The binder covers a largely helical surface of the antitoxin VbhA domain-containing protein from Rathayibacter, where leucine and isoleucine side chains lie among arginines, glutamines and acidic residues. The binder is an antibody Fv. All structures and binding outcomes described here are computational predictions, and none has been measured.

Target sequence: MASSSRRWHVGAIVARVRASSAISASGLDTAARAARKLDVLRIADLVDAGRLTSEQAVEQFLRIVDEVSAGPSTSPNPILNG

Starting design: VH: EVQLVQSGAEVKKPGESLKISCKGSGYTGIINIIGWVRQMPGKGLEWMGDILLNYGNTTYSEKFKVQVTISADKSISTAYLQWSSLKASDTAMYYCARDDDKLYNGYGWIFAYWGQGTLVTVSS VL: DIVMTQTPLSLSVTPGQPASISCRSSQSLLHKKKGTNLHWYLQKPGQSPQLLIYKVSNRYSGVPDRFSGSGSGTDFTLKISRVEAEDVGVYYCSQSGPFSTTFGQGTKVEIK

Co-folded model of the target and the binder:
């Protein structure tokens, strides 16, 4: 886990931790969890490289949190006339 | 599957402007980046720069950063390479490329997918 | 920028014989935790480049096992254990870093 670099602000560090924690606590299967952990590493590497800003990284980490916290999917609604 | 489709061949005169495109499809990863690579006739590959499609962040090779502009329209998943005033020395094949979102690379880009190339011919 | 130097620049190989291409970087590509971003591409005649080997020694999907990569630091090698007619083309090594990507000059491989 990258804890700091000259390009990281604290909000991005917190968002990264939140994303990792949400993945670990998710209902995803082992392969899907590993894939999302790789996403977190890739975002972090882009911040470390200066190719993604801390603000942009926060957006991506929180998107991961939202996606995995909703579960593998919301149950499909029964077919509804729309 | 990931596909990169480039705009068609161009025949231009020195001093004219030009904007060529690279449209991506089939990508499902979180980060969407397109790189541009020049190949002059009979020569090797030269990285020109890249763009994070979703945000517009660019990185340029020092050689090319005052010669071209890289831009994007994320609403249509398209990256652009443009010149304000072409020179005969801009005659080349131009490729766009991107990495495989399933590979962990640590830093930098592993260009797993390539467009078909756009031949630009600049002659009087 | 990191300069990538390939040798030889041209290679003429009897079918079925091995081939070896050297790539040297102007500075170490070693990263203790991130690995080494040294990659190999093949451009067959009239085609776009294609990825062969990534991160020194990993074959990309669909690449035959006669291709192997090795090396560390500044010195890297691509080996073809048995050259086939379909292997003709120009091979490029490449490094990718946080702010730049550079390619070697290319090695043209021909069948004699």
């Amino acid at each position: 886990m990258a804890s700091s670099s000259r390009r990281w602000h604290v909000g991005a560090i917190v968002a990264r931790v939140r994303a990792s924690s949400a993945i670990s606590a998710s209902g995803l299967d082992t392969a899907a969890r590993a894939a999302r952990k790789l996403d977190v590493l890739r975002i972090a590497d882009l911040v470390d490289a200066g190719r993604l800003t801390s603000e942009q990284a926060v957006e991506q980490f929180l998107r991961i949190v939202d996606e995995v916290s909703a579960g593998p999917s919301t149950s499909p609604n029964p077919i509804l006339n729309g | 599957e990931v596909q990169l489709v480039q705009s068609g061949a161009e025949v231009k005169k020195p001093g004219e402007s030009l904007k060529i495109s690279c449209k991506g499809s089939g990508y499902t990863g979180i980060i969407n980046i397109i790189g541009w690579v020049r190949q002059m006739p009979g020569k090797g590959l030269e990285w020109m720069g890249d763009i994070l499609l979703n945000y517009g962040n660019t990185t340029y090779s020092e050689k090319f950063k005052v010669q071209v502009t890289i831009s994007a329209d994320k609403s249509i998943s398209t990256a652009y390479l443009q010149w304000s005033s072409l020179k005969a020395s801009d005659t080349a094949m131009y490729y766009c490329a991107r990495d495989d979102d399933k590979l962990y690379n640590g830093y930098g880009w592993i260009f797993a997918y390539w467009g078909q190339g756009t031949l630009v011919t600049v002659s009087s | 920028d990191i300069v990538m130097t390939q040798t030889p620049l041209s290679l003429s190989v009897t079918p079925g014989q091995p081939a070896s291409i050297s790539c040297r970087s102007s500075q170490s590509l070693l990263h203790k935790k991130k690995g080494t971003n040294l990659h190999w591409y093949l451009q067959k005649p009239g085609q776009s480049p294609q990825l062969l080997i990534y991160k020194v020694s990993n074959r990309y999907s669909g690449v035959p096992d006669r291709f192997s990569g090795s090396g560390s630091g500044t010195d890297f090698t691509l080996k073809i254990s048995r050259v086939e007619a379909e292997d003709v083309g120009v091979y490029y090594c490449s490094q990718s870093g946080p702010f730049s990507t550079t390619f070697g000059q290319g090695t043209k491989v021909e069948i004699k």

The prefixes H: and L: mark the binder's heavy and light chains, and unprefixed residues belong to the target. Numbering is sequential along each chain and follows no antibody scheme. Each step modifies the parent, meaning the best design so far, and only improvements are carried forward.

## Step 1: H:Tyr107

Checked in silico, H:Tyr107→Phe looks neutral for binding. The CDR-H3 tyrosine rests against Asp48, whereas phenylalanine only grazes Asp45. Neither the hydroxyl nor the Asp48 contact appears to contribute much.

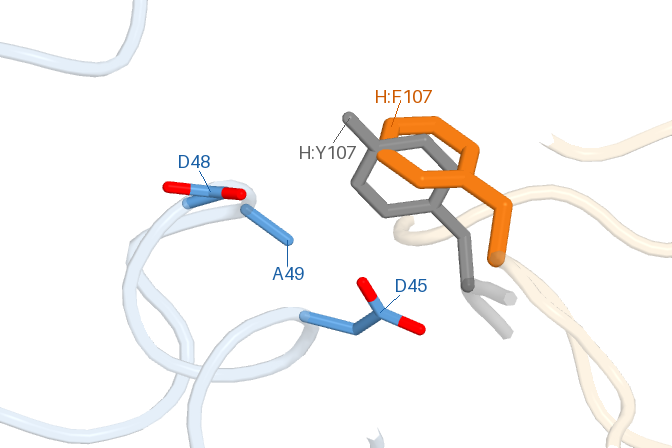
H:Tyr107→Phe, with the old side chain in gray, the new one in orange, and target residues Asp45, Asp48 and Ala49 in blue. Only one of the repeated predictions is pictured each time, with dashes for its possible hydrogen bonds; the text goes by what most predictions agree on, which may be fewer bonds.

## Step 2: H:Asp50

The H:Asp50→Ser mutant shows greatly diminished predicted binding. The CDR-H2 aspartate forms a salt bridge with Arg51, which a short, neutral serine cannot replace. Loss of that charge pair is a likely cause, although the variant cannot be placed reliably on the target.

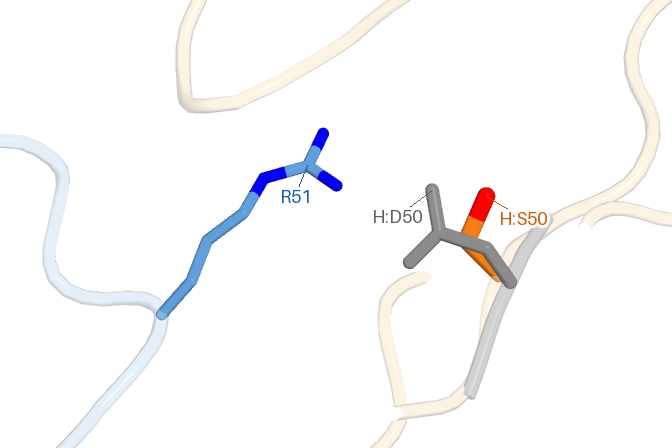
H:Asp50→Ser beside Arg51, with the variant superimposed on the parent's pose.

## Step 3: H:Asn57

With H:Asn57→Tyr applied, binding is expected to fall sharply. This CDR-H2 asparagine hydrogen-bonds to Gln56 and to the backbone of Arg51. The variant yields no trustworthy binding geometry, plausibly because a bulky ring cannot reproduce the small amide's close polar contacts.

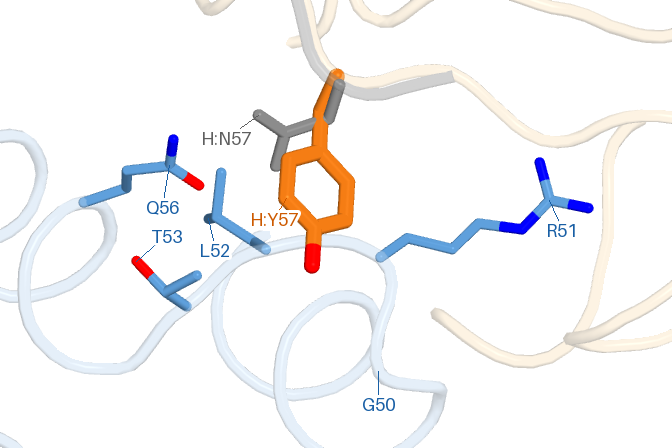
H:Asn57→Tyr overlaid on the parent's pose, near Arg51, Leu52 and Gln56.

## Step 4: H:Leu52

For H:Leu52→Tyr, modelled binding stays about where it was. The CDR-H2 leucine only brushes Arg51 and Leu52, while tyrosine settles against Leu52. In CDR-H1, H:Ile31 gains contact with Arg42 as H:Ile30 loses Ile43, so the gains and the loss may cancel.

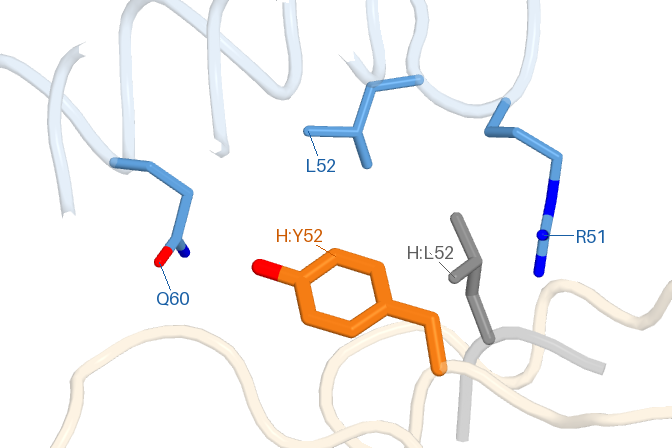
H:Leu52→Tyr with target residues Arg51, Leu52 and Gln60.

## Step 5: L:Ser100

Assessed computationally, L:Ser100→Glu makes little difference. Neither side chain holds a stable contact with the target from this CDR-L3 position. Elsewhere, H:Ile31 meets Arg42 and H:Leu52 meets Arg51, but H:Asp101 approaches the like-charged Asp39, perhaps offsetting the added packing.

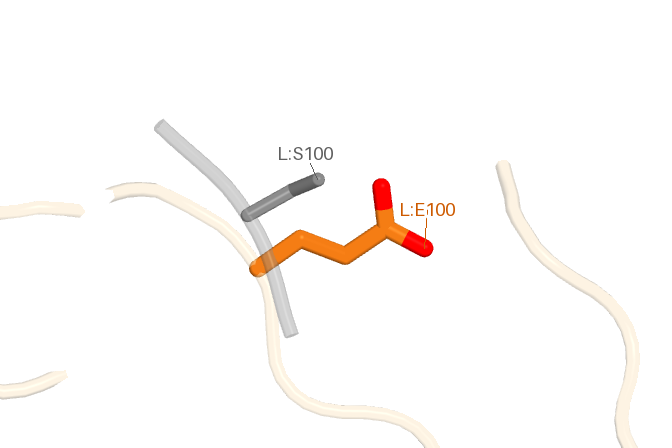
L:Ser100→Glu, with no target residue near enough to be shown.

## Step 6: H:Thr59

In the H:Thr59→Trp mutant, predicted binding is preserved. The CDR-H2 threonine scarcely reaches Arg51, whereas the indole lies against it, and H:Ile33 gains contact with Leu46. The extra packing brings no evident benefit, and the starting design remains the parent.

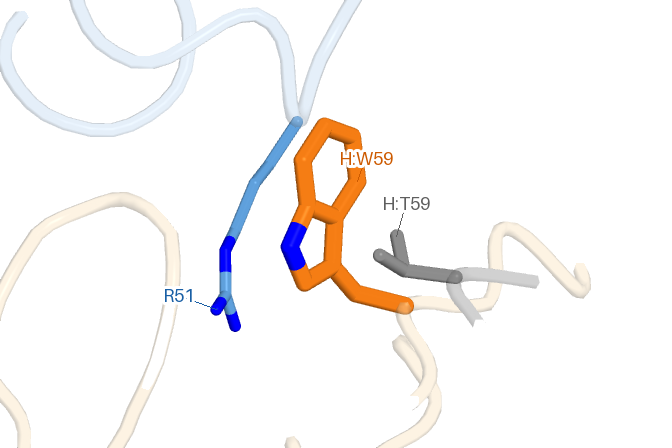
H:Thr59→Trp next to Arg51.

## Step 7: H:Gly106

With H:Gly106→Pro in place, binding is predicted to improve. Glycine makes only marginal contact with Asp45, while the proline ring packs against Asp45 and Ala49. The binder shifts: H:Leu52 meets Arg51, the H:Asp101 backbone hydrogen-bonds to Arg42, and H:Tyr104 bonds to the Arg42 backbone. In exchange, H:Ile30 leaves Ile64, and H:Tyr55 loses its packing with Gln56 and its hydrogen bond to Gln60.

Proline may help by adding contact surface or by restricting the shape of CDR-H3. This variant becomes the parent.

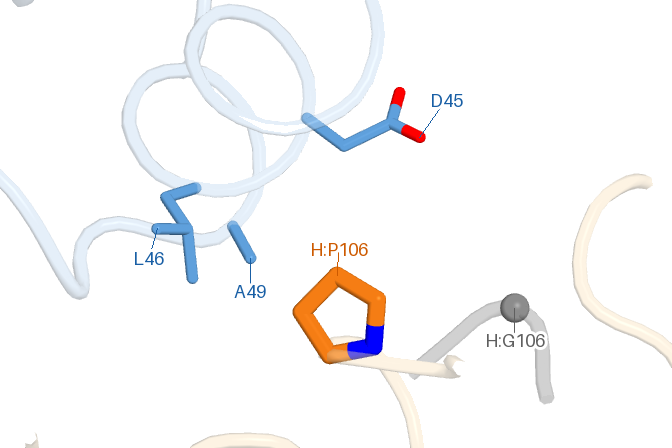
H:Gly106→Pro near Asp45, Leu46 and Ala49, with the previous binder superimposed on the new pose.

## Step 8: H:Leu52

As for H:Leu52→Met, computed binding worsens. In this parent the leucine touches both Leu46 and Arg51, and methionine retains only Arg51. L:Phe99 also loses its packing against Gly50 and Arg51. These losses seem to outweigh a new salt bridge from H:Asp101 to Arg42 and new Arg51 contacts from H:Pro106 and H:Trp109.

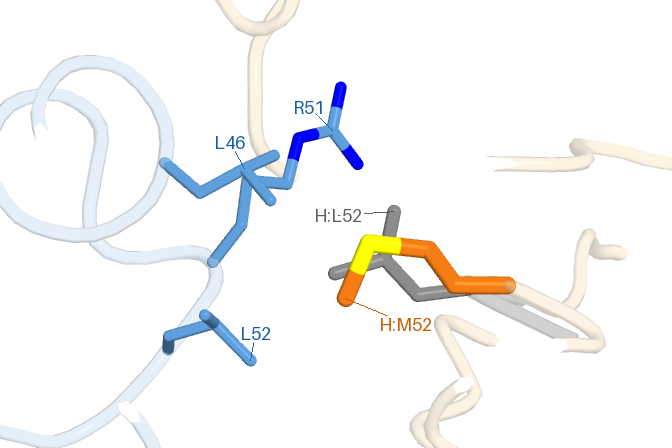
H:Leu52→Met with target residues Leu46, Arg51 and Leu52.

## Step 9: H:Leu52, H:Asp101 and H:Tyr107

Evaluated in silico, H:Leu52→Met + H:Asp101→Pro + H:Tyr107→Pro looks like a better binder. Methionine trades Leu46 and Arg51 for the target's Leu52. H:Pro101 keeps the backbone hydrogen bond to Arg42, while H:Pro107 gives up the tyrosine's contacts with Met1, Asp48 and Ala49 and forms no lasting ones of its own.

The pose moves again, letting H:Ile30 pack against Arg63 and Ile64 and bond through its backbone to Asp39. H:Asn57 loses its bond to Gln56, and H:Tyr104 lets go of Arg42. Because methionine alone is unfavorable in step 8, the gain probably requires one or both prolines, perhaps through their effect on loop shape, but their roles cannot be separated. All three changes pass into the new parent.

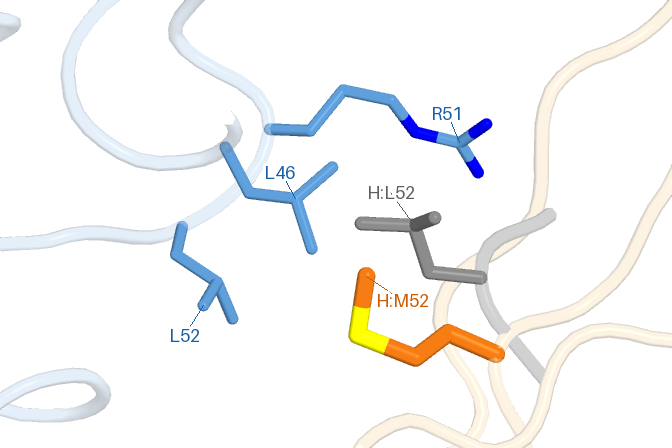
H:Leu52→Met within the combined variant, beside Leu46, Arg51 and Leu52.

## Step 10: H:Pro101

The H:Pro101→Gly mutant has weaker predicted binding. The backbone hydrogen bond to Arg42 gives way to glancing contact with Asp39 and Arg42, and H:Ile30 loses its bond to Asp39. Both aspartate and proline can support the Arg42 bond, so glycine may leave the backbone too flexible to hold it.

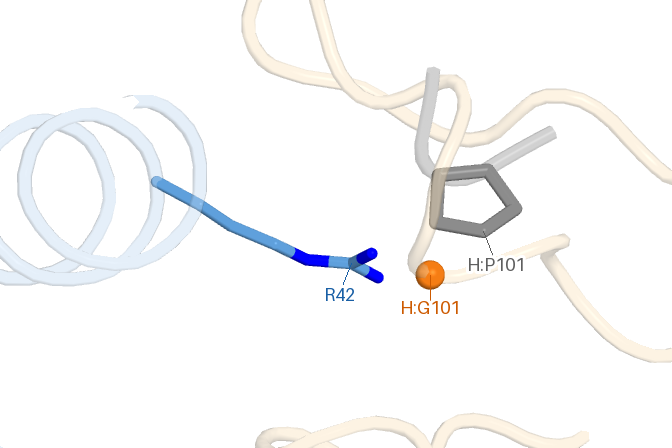
H:Pro101→Gly beside Arg42.

## Step 11: H:Tyr55

With H:Tyr55→His applied, binding is expected to decline. The CDR-H2 tyrosine lies against Leu52 and Gln56 and hydrogen-bonds to Glu59, Gln60 and the Gln56 backbone. Histidine touches Gln56 and Gln60 but keeps neither those bonds nor the Leu52 contact, and H:Ile30 loses its bond to Asp39. Added packing by H:Ile31 and H:Met52 apparently fails to compensate.

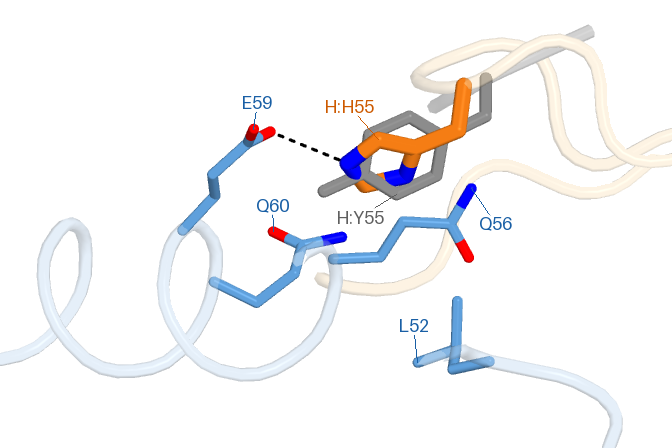
H:Tyr55→His with Leu52, Gln56, Glu59 and Gln60.

## Step 12: H:Asp50

In the case of H:Asp50→Gln, modelled binding gets worse. The salt bridge dwindles to a faint contact with Arg51, and the binder shifts. L:Pro98 and L:Phe99 lose their hold on Arg51 and H:Trp109 leaves Arg42, although H:Pro107 now meets Arg42 and Leu46. Together with the serine result, this suggests that the position needs a negative charge and that polarity alone is insufficient.

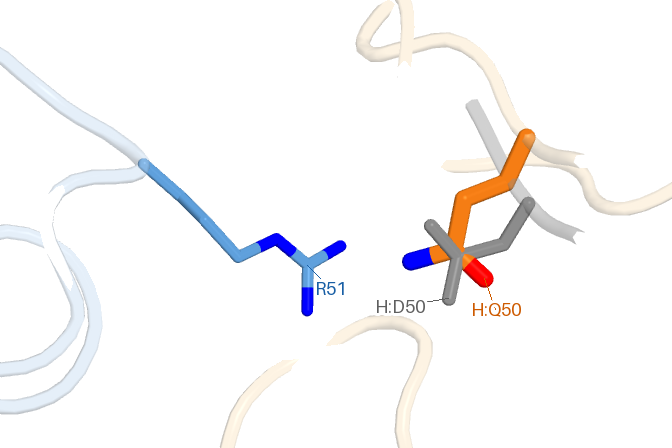
H:Asp50→Gln next to Arg51.

## Step 13: H:Tyr55

Tested computationally, H:Tyr55→Val looks about equal to the parent, which is retained. Valine forfeits the tyrosine's hydrogen bonds but packs against Leu52, Gln56 and Gln60. H:Thr28 gains contact with Pro78 and a backbone bond to Arg36, and H:Ile31 reaches Arg42, while H:Ile30 loses Arg63. Compact nonpolar packing and these CDR-H1 gains may together make up for the missing bonds.

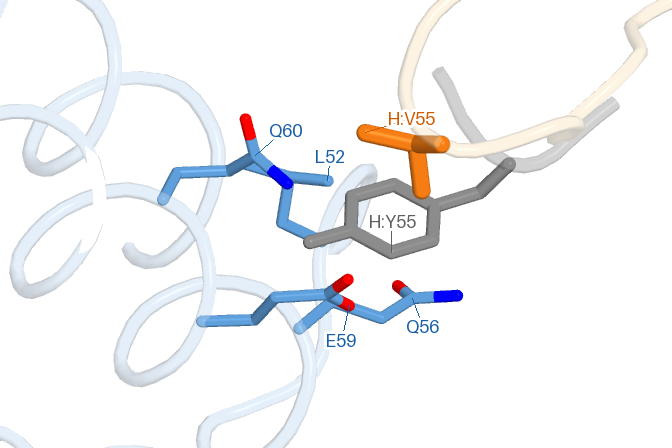
H:Tyr55→Val among Leu52, Gln56, Glu59 and Gln60.

## Step 14: H:Pro106

The H:Pro106→Gly mutant shows enhanced predicted binding and becomes the parent. Proline's packing against Asp45 is replaced by slight contact with Arg42 and Asp45. Around Arg42, H:Ile31 and H:Asn105 gain packing, and a backbone hydrogen bond from H:Gly108 replaces one from H:Leu103.

This change undoes step 7 in a different background. With H:Pro101 and H:Pro107 present, a further proline may overconstrain the loop, whereas glycine could let it settle around the arginine.

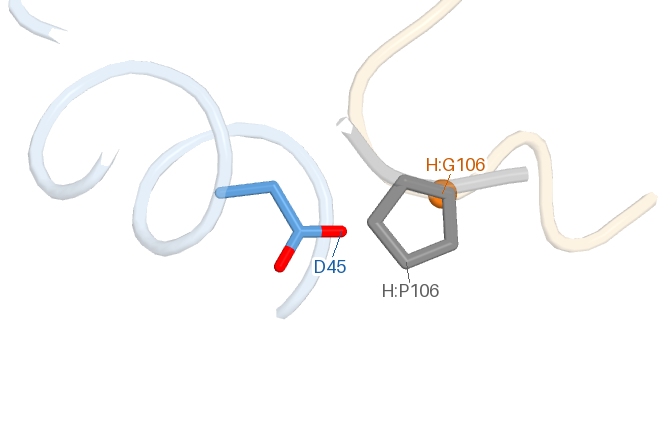
H:Pro106→Gly beside Asp45.

## Step 15: H:Tyr55

With H:Tyr55→Phe introduced, computed binding is reduced. The ring still packs against Leu52, Gln56 and Glu59 and also touches Gln60, but the hydrogen bonds to Glu59, Gln60 and the Gln56 backbone disappear. H:Asn105 also leaves Arg42, and new contacts from H:Tyr27, H:Met52 and H:Asn57 do not appear to make up the difference. An aromatic ring among these polar residues seems to need its hydroxyl.

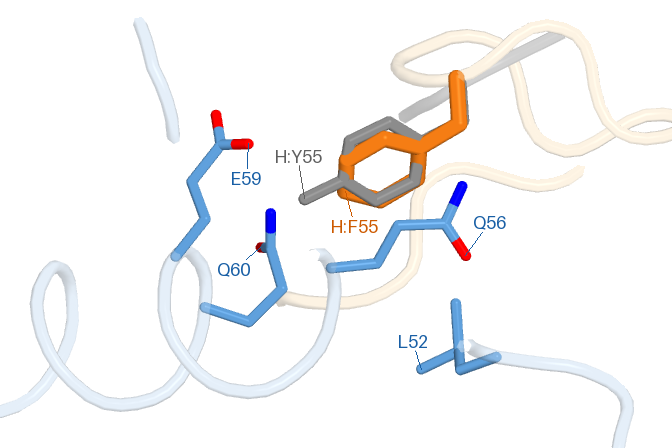
H:Tyr55→Phe with Leu52, Gln56, Glu59 and Gln60.

## The resulting design and the target's preferences

The best design is that of step 14, which differs from the start by H:Leu52→Met + H:Asp101→Pro + H:Tyr107→Pro. It is predicted to bind far better than the starting design, and its interface is modelled with confidence.

Final design: VH: EVQLVQSGAEVKKPGESLKISCKGSGYTGIINIIGWVRQMPGKGLEWMGDIMLNYGNTTYSEKFKVQVTISADKSISTAYLQWSSLKASDTAMYYCARDDPKLYNGPGWIFAYWGQGTLVTVSS VL: DIVMTQTPLSLSVTPGQPASISCRSSQSLLHKKKGTNLHWYLQKPGQSPQLLIYKVSNRYSGVPDRFSGSGSGTDFTLKISRVEAEDVGVYYCSQSGPFSTTFGQGTKVEIK

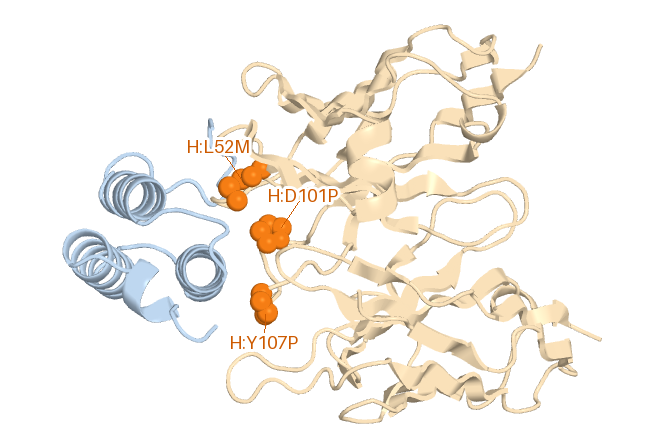
The whole final complex, with the target in pale blue, the binder in pale orange and the side chains that differ from the start as orange spheres.

The predictions favor a binder that surrounds Arg51, with a carboxylate at H:Asp50, a small amide at H:Asn57 and support from H:Thr59, L:Pro98 and L:Phe99. Nonpolar side chains at H:Ile30, H:Ile31 and H:Trp109 cover Ile43, Leu46 and Ile64, while H:Tyr104 and L:Lys34 engage Asp45, although none of these five is tested by substitution. H:Tyr55 supplies both packing and hydrogen bonds, with valine a tolerated alternative. CDR-H3 fares best around Arg42 when H:Pro101 and H:Pro107 accompany a flexible H:Gly106, and H:Met52 is favored only alongside those prolines.

The predictions argue against neutralizing H:Asp50, putting a bulky ring in place of H:Asn57, replacing H:Pro101 with glycine, or exchanging H:Tyr55 for histidine or phenylalanine. Larger aromatic side chains in place of H:Leu52 or H:Thr59 add contact without a predicted gain.